The binding site on ammonia monooxygenase poses a mixed chemical problem. Its strands offer backbone groups that need hydrogen-bond partners, while aromatic side chains lie among charged ones. How can a 91-residue minibinder cover the greasy surfaces and still satisfy the polar groups?

Target sequence: MPKFSAVELSKIEDRKGMAFQCPGCGCAHFVQINPKFSPCWQFNGDVERPTVSPSILVKTRWADEHKVCHSFVKDGQIQFLGDCTHALAGKTVEIPDWED

Starting binder: MISYEELKKEVQREAEENVVKMGLKVKPKDLHVYVILDEDGPEIIIKIKGRNKVYAYEADELLDLLKNGTPEEIAEKAIELTVKMLKKIFQ

Every structure and binding outcome here is computed, not measured. Each candidate makes substitutions in the baseline, the best binder so far.

## Candidate 1: Tyr34 to Trp

Tyr34, on the binder's first strand, rests against target Cys27, Ala28 and Trp98. Is Trp here likely to hurt the interaction?

Prediction: Yes, it likely hurts, so the baseline stays. Trp34 keeps target Cys27 and Trp98 but loses Ala28, and binder Val54 leaves target Val7. The larger ring may fit poorly in these particular surroundings.

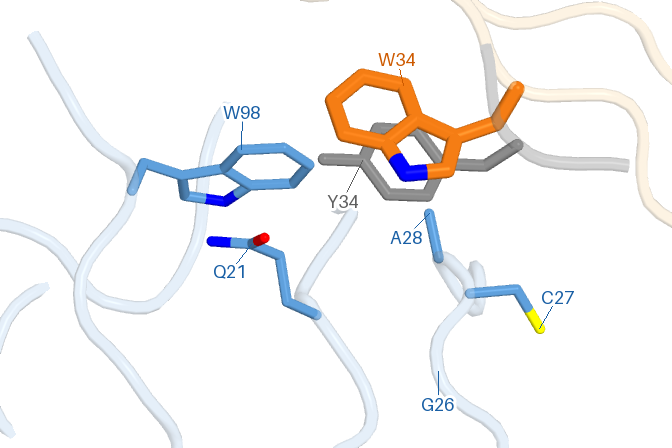
Tyr34 to Trp near target Cys27, Ala28 and Trp98, with the old side chain gray, the new one orange and target residues blue. Here and below, any dashes link polar atoms that lie close in one sampled model; the text follows the consensus of the predictions, so the two can differ.

## Candidate 2: Asp38 to Gly, Glu39 to Asp, Leu66 to Pro

In a binder loop, Asp38 touches target Val58 and Glu39 pairs backbones with target Lys59. Leu66, in the second helix, grazes target Arg61. What affinity change should we expect?

Prediction: A large decrease, with no reliable bound arrangement. Glycine may loosen the loop and proline may disrupt the helix, but their effects cannot be separated.

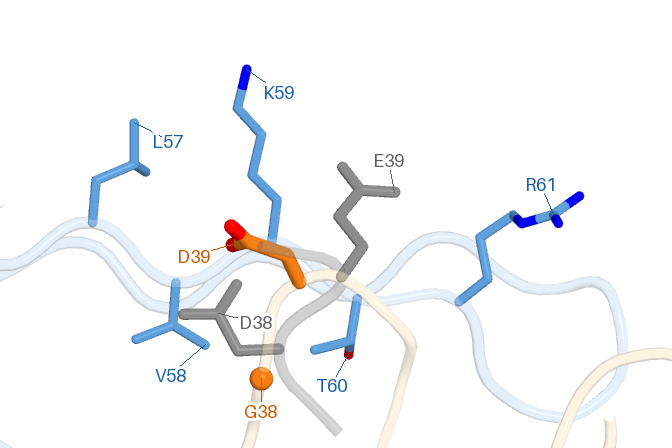
Asp38 to Gly and Glu39 to Asp beside target Val58 and Lys59.

## Candidate 3: Leu37 to Asn, Lys49 to His, Tyr55 to Lys

Loop residue Leu37 lies against target Trp62 and makes a backbone hydrogen bond to target Thr60. Lys49, in another loop, skims target Asp100, and Tyr55, on the third strand, meets target Glu8. Does this trio improve on the baseline?

Prediction: No, it is a long step backward, and the binder cannot be placed with confidence. Lost nonpolar packing is a plausible cause.

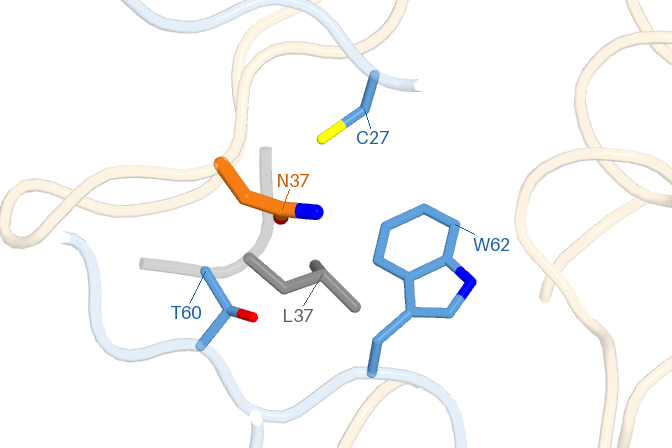
Leu37 to Asn near target Thr60 and Trp62.

## Candidate 4: Glu43 to His, Gly50 to Gln, Asp60 to Ala

Glu43, on the second strand, touches target Phe30, and loop residue Gly50 brushes target Asp100. Asp60, in the second helix, forms a salt bridge with target Lys11. Should we worry about replacing them?

Prediction: Yes, binding worsens sharply, leaving no dependable model of the complex. Alanine cannot keep the salt bridge, though any of the three could be responsible.

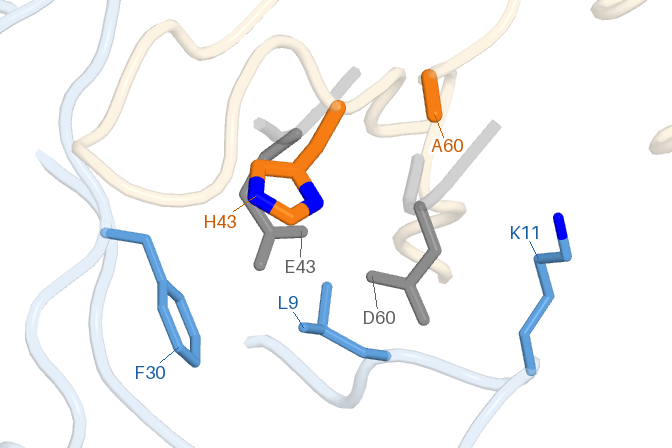
Glu43 to His and Asp60 to Ala with target Lys11 and Phe30.

## Candidate 5: Leu37 to Val

Now Leu37, the partner of target Thr60 and Trp62, changes alone. Is valine worth trying?

Prediction: Probably not; binding falls steeply, and the binder's placement is uncertain. Valine is nonpolar but shorter and branched nearer the backbone, which suggests that leucine's reach and shape matter.

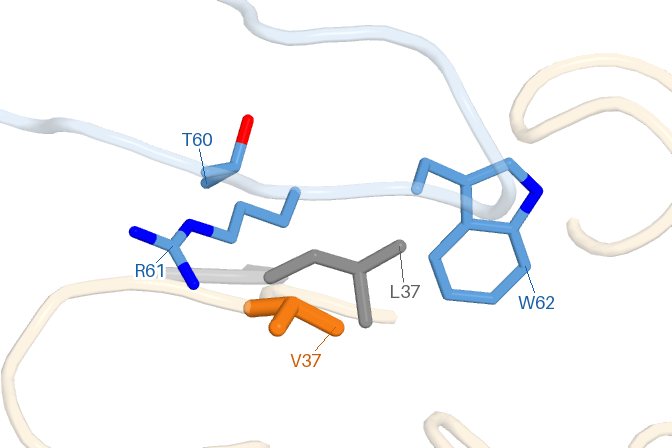
Leu37 to Val beside target Thr60, Arg61 and Trp62.

## Candidate 6: Tyr34 to Thr

Threonine replaces the ring lying against target Cys27, Ala28 and Trp98. If we order this variant, should we expect better or worse binding?

Prediction: Much worse. Thr34 retains target Cys27 and Ala28 but misses Trp98, and binder Leu37 loses its hydrogen bond to target Thr60. A small side chain probably underfills this patch.

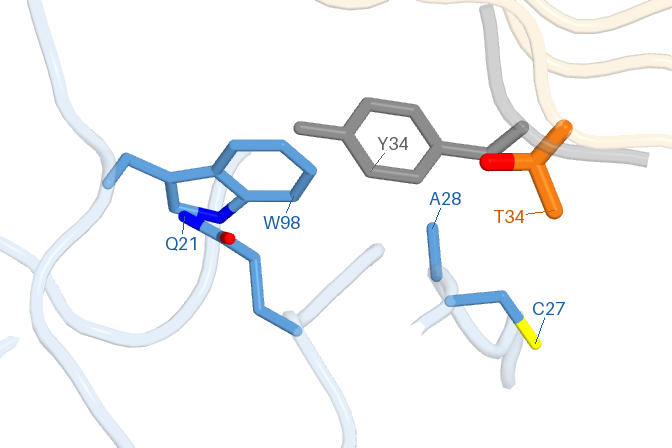
Tyr34 to Thr near target Cys27, Ala28 and Trp98.

## Candidate 7: Val54 to Ala

Val54, on the third strand, touches target Val7 and pairs backbones with target Glu8. Is trimming it likely to do harm?

Prediction: No, it should help, and this becomes the baseline. Ala54 keeps the pairing and adds backbone hydrogen bonds to target Ser5 and Ala6, although binder Tyr4 leaves target Lys67. Less bulk may let the strands pair over a longer stretch.

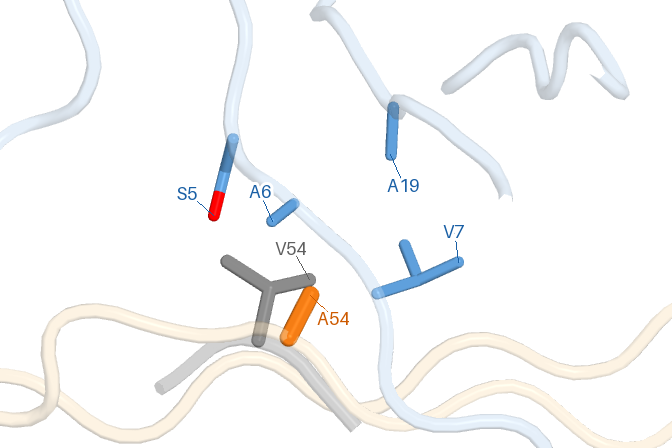
Val54 to Ala alongside target Ser5, Ala6 and Val7.

## Candidate 8: Ser3 to Asp

Ser3, just before the first helix, only grazes target Trp62. What is the expected change in affinity?

Prediction: An increase, so Asp3 is carried forward. It too hardly reaches target Trp62. Elsewhere, binder Tyr34 gains a hydrogen bond to target Gln21 and binder Lys8 one to the backbone of target Cys25, while binder Ala54 loses its bond to target Ser5. Aspartate can stabilize the start of a helix, so the benefit may be indirect.

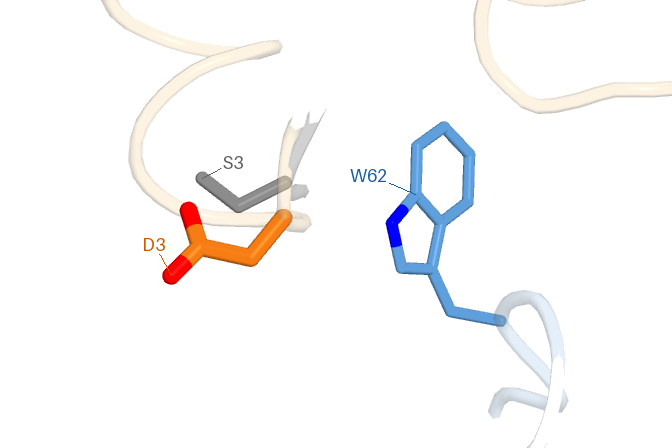
Ser3 to Asp near target Trp62.

## Candidate 9: Leu7 to Phe

Leu7, in the first helix, sits against target Trp62. Is phenylalanine an improvement?

Prediction: Yes, and Phe7 joins the baseline. It keeps that contact, while binder Asp60 loses its salt bridge to target Lys11. An aromatic ring plausibly covers the broad tryptophan surface better.

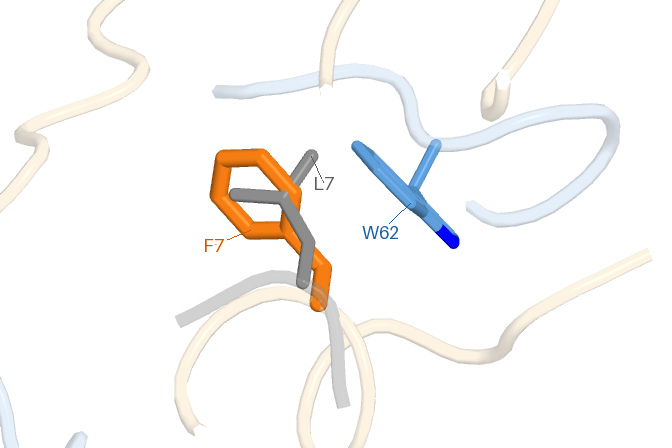
Leu7 to Phe beside target Trp62.

## Candidate 10: Asp3 to Ser

Asp3 has only a glancing contact with target Trp62. Need we fear a return to serine?

Prediction: Yes, binding worsens greatly. Ser3 has no stable partner, the binder shifts, and target Trp62 loses both its contact with binder Phe7 and its hydrogen bond with binder Ile2. Position 3's own contacts do not explain so large an effect.

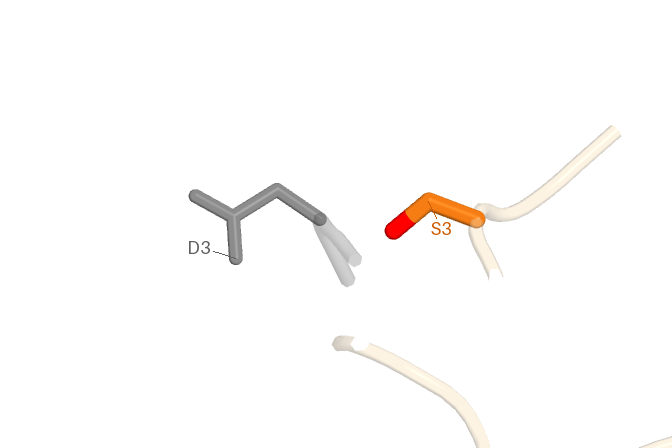
Asp3 to Ser, with the old binder overlaid on the new placement and no target residue near enough to draw.

## Candidate 11: Ile36 to Val, Ala54 to Val, Tyr57 to Arg

Ile36, on the first strand, covers target Ala28 and His29. On the third, Ala54 pairs with target Ala6 and Glu8, and Tyr57 hydrogen-bonds to target Lys11. Is this set worth making?

Prediction: Probably not; binding falls heavily. Val36 scarcely reaches the target, Val54 gains packing but loses the pairing with target Ala6, and Arg57 puts a positive charge beside target Lys11. Repulsion and shorter strand pairing may both contribute.

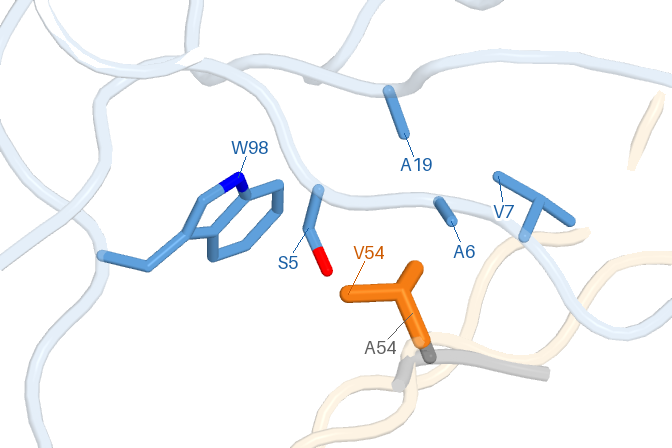
Ala54 to Val near target Ser5, Ala6, Val7 and Trp98.

## Candidate 12: Glu5 to Gly

Glu5, in the first helix, brushes target Cys25. Before ordering the glycine variant, would you expect better or worse binding?

Prediction: Worse. Gly5 makes no lasting contact, and despite new contacts elsewhere, hydrogen bonds to target Gln21, Thr60 and Trp98 disappear. Flexible glycine may weaken the helix.

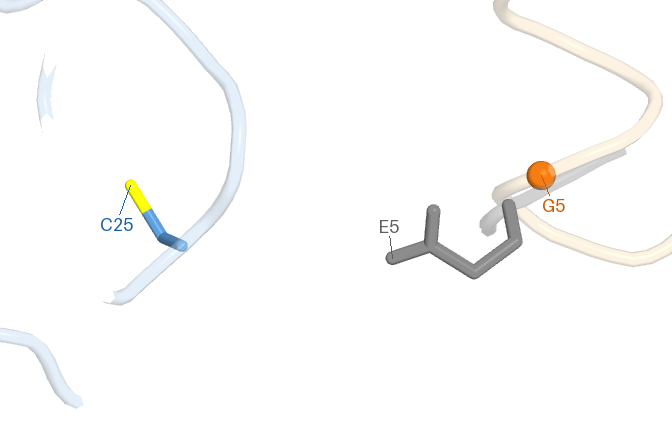
Glu5 to Gly near target Cys25.

## Candidate 13: Ala56 to Val

Ala56, on the third strand, touches target Val7 and pairs backbones with target Glu8 and Ser10. Is extra bulk likely to hurt?

Prediction: No, binding probably stays about the same, and the baseline keeps alanine. Val56 preserves the pairing and also reaches target Leu9 and Phe30. Contacts lost elsewhere, with target His29, Thr60 and Lys67, may offset that gain.

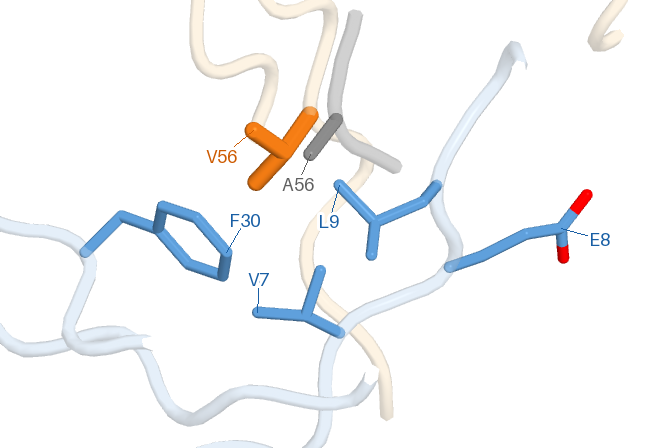
Ala56 to Val among target Val7, Leu9 and Phe30.

## Candidate 14: Tyr4 to Leu

Tyr4, in the first helix, lies against target Trp62 and Lys67. How should affinity change with leucine?

Prediction: A large decrease. Leu4 keeps only target Trp62, and the binder sits differently. Tyrosine's longer, flat side chain may set the orientation by spanning both residues.

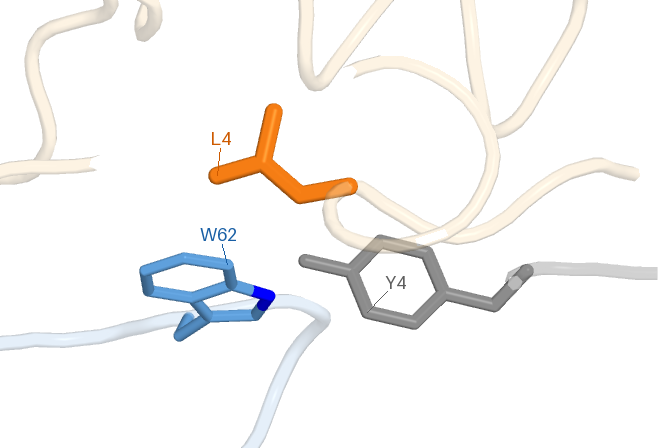
Tyr4 to Leu near target Trp62, with the old binder overlaid on the new placement.

## Candidate 15: Asp3 to Ser, Tyr34 to Trp, Ala56 to Val

Asp3 grazes target Trp62. Tyr34 hydrogen-bonds to target Gln21 and covers target Cys27 and Ala28, while Ala56 touches target Val7 within the paired strands. Do these substitutions together beat the baseline?

Prediction: Yes, binding improves, and all three are kept. Trp34 covers target Gln21, Cys27 and Ala28 and hydrogen-bonds to the backbone of target Gly26. Val56 adds target Leu9 and Phe30, Ser3 stays peripheral, and binder Ile45 takes over target Ala28 and His29 from binder Ile36.

Singly, none was predicted to help, although Trp34 was tried on an earlier baseline. Their effects seem to depend on context, and no one substitution can take the credit.

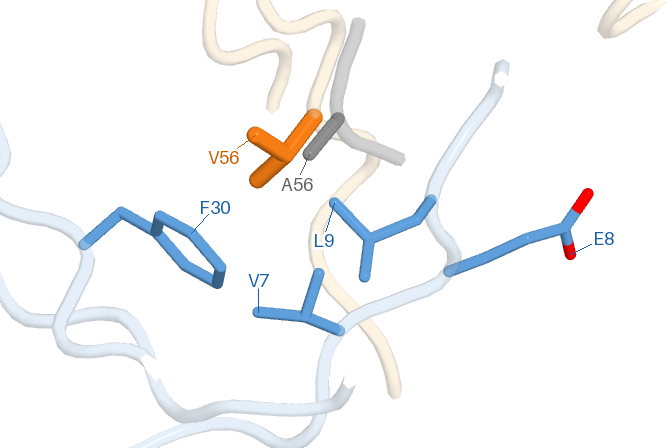
Ala56 to Val with target Val7, Glu8, Leu9 and Phe30.

## Candidate 16: Phe7 to Gln, Asp38 to Glu, Glu61 to Asp

Phe7 meets target Trp62, Asp38 meets target Val58, and Glu61, in the second helix, forms a salt bridge with target Lys11. Is there cause for concern?

Prediction: Yes, binding worsens, and the baseline stands. Gln7 and Glu38 keep their partners, but the shorter Asp61 loses the salt bridge. That loss, or a more polar neighbor for target Trp62, may explain the decline.

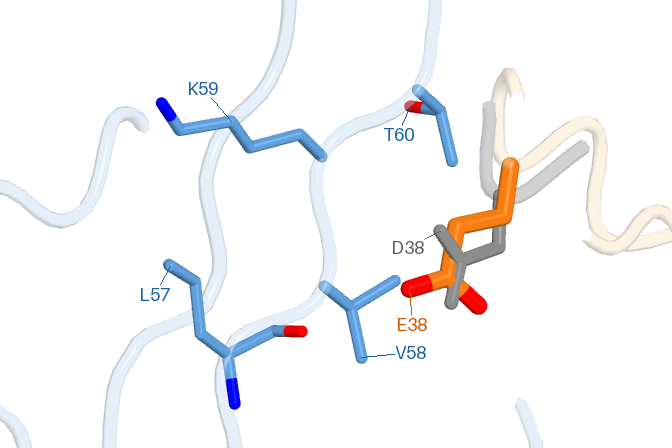
Asp38 to Glu beside target Val58 and Lys59.

## What this target wants

The best design is candidate 15, predicted to bind far better than the start. Its net substitutions are Leu7 to Phe, Tyr34 to Trp, Val54 to Ala and Ala56 to Val.

Final binder: MISYEEFKKEVQREAEENVVKMGLKVKPKDLHVWVILDEDGPEIIIKIKGRNKAYVYEADELLDLLKNGTPEEIAEKAIELTVKMLKKIFQ

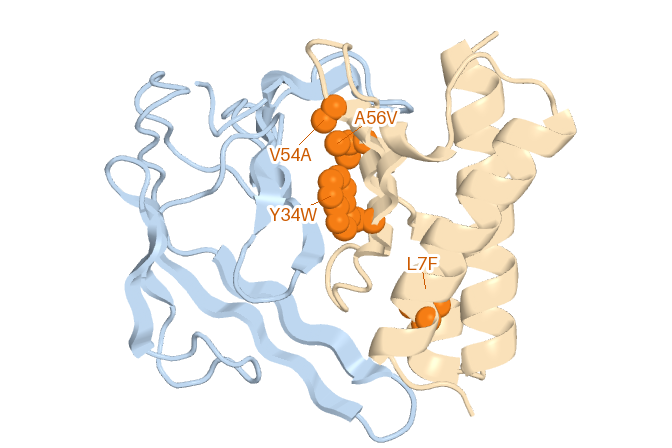
The final complex, with the target pale blue, the binder pale orange and side chains that differ from the start as orange spheres.

The predictions favor a binder strand paired with target Ala6, Glu8 and Ser10, with small alanine at binder position 54 and room for valine at 56. Around target Trp62, they favor aromatic rings at binder positions 4 and 7 and leucine at 37. Binder position 34 suits a large aromatic over target Cys27 and Ala28, with the choice of Tyr or Trp depending on the surrounding sequence. In the final model, binder Glu39, Glu58 and Glu61 complement target Lys59, Arg15 and Lys11, respectively.

The predictions argue against smaller side chains at binder positions 4, 34 and 37, against glycine at 5 and, less certainly, against positive charge beside target Lys11. They also favor judging even a peripheral residue, such as binder position 3, in the company of the other substitutions.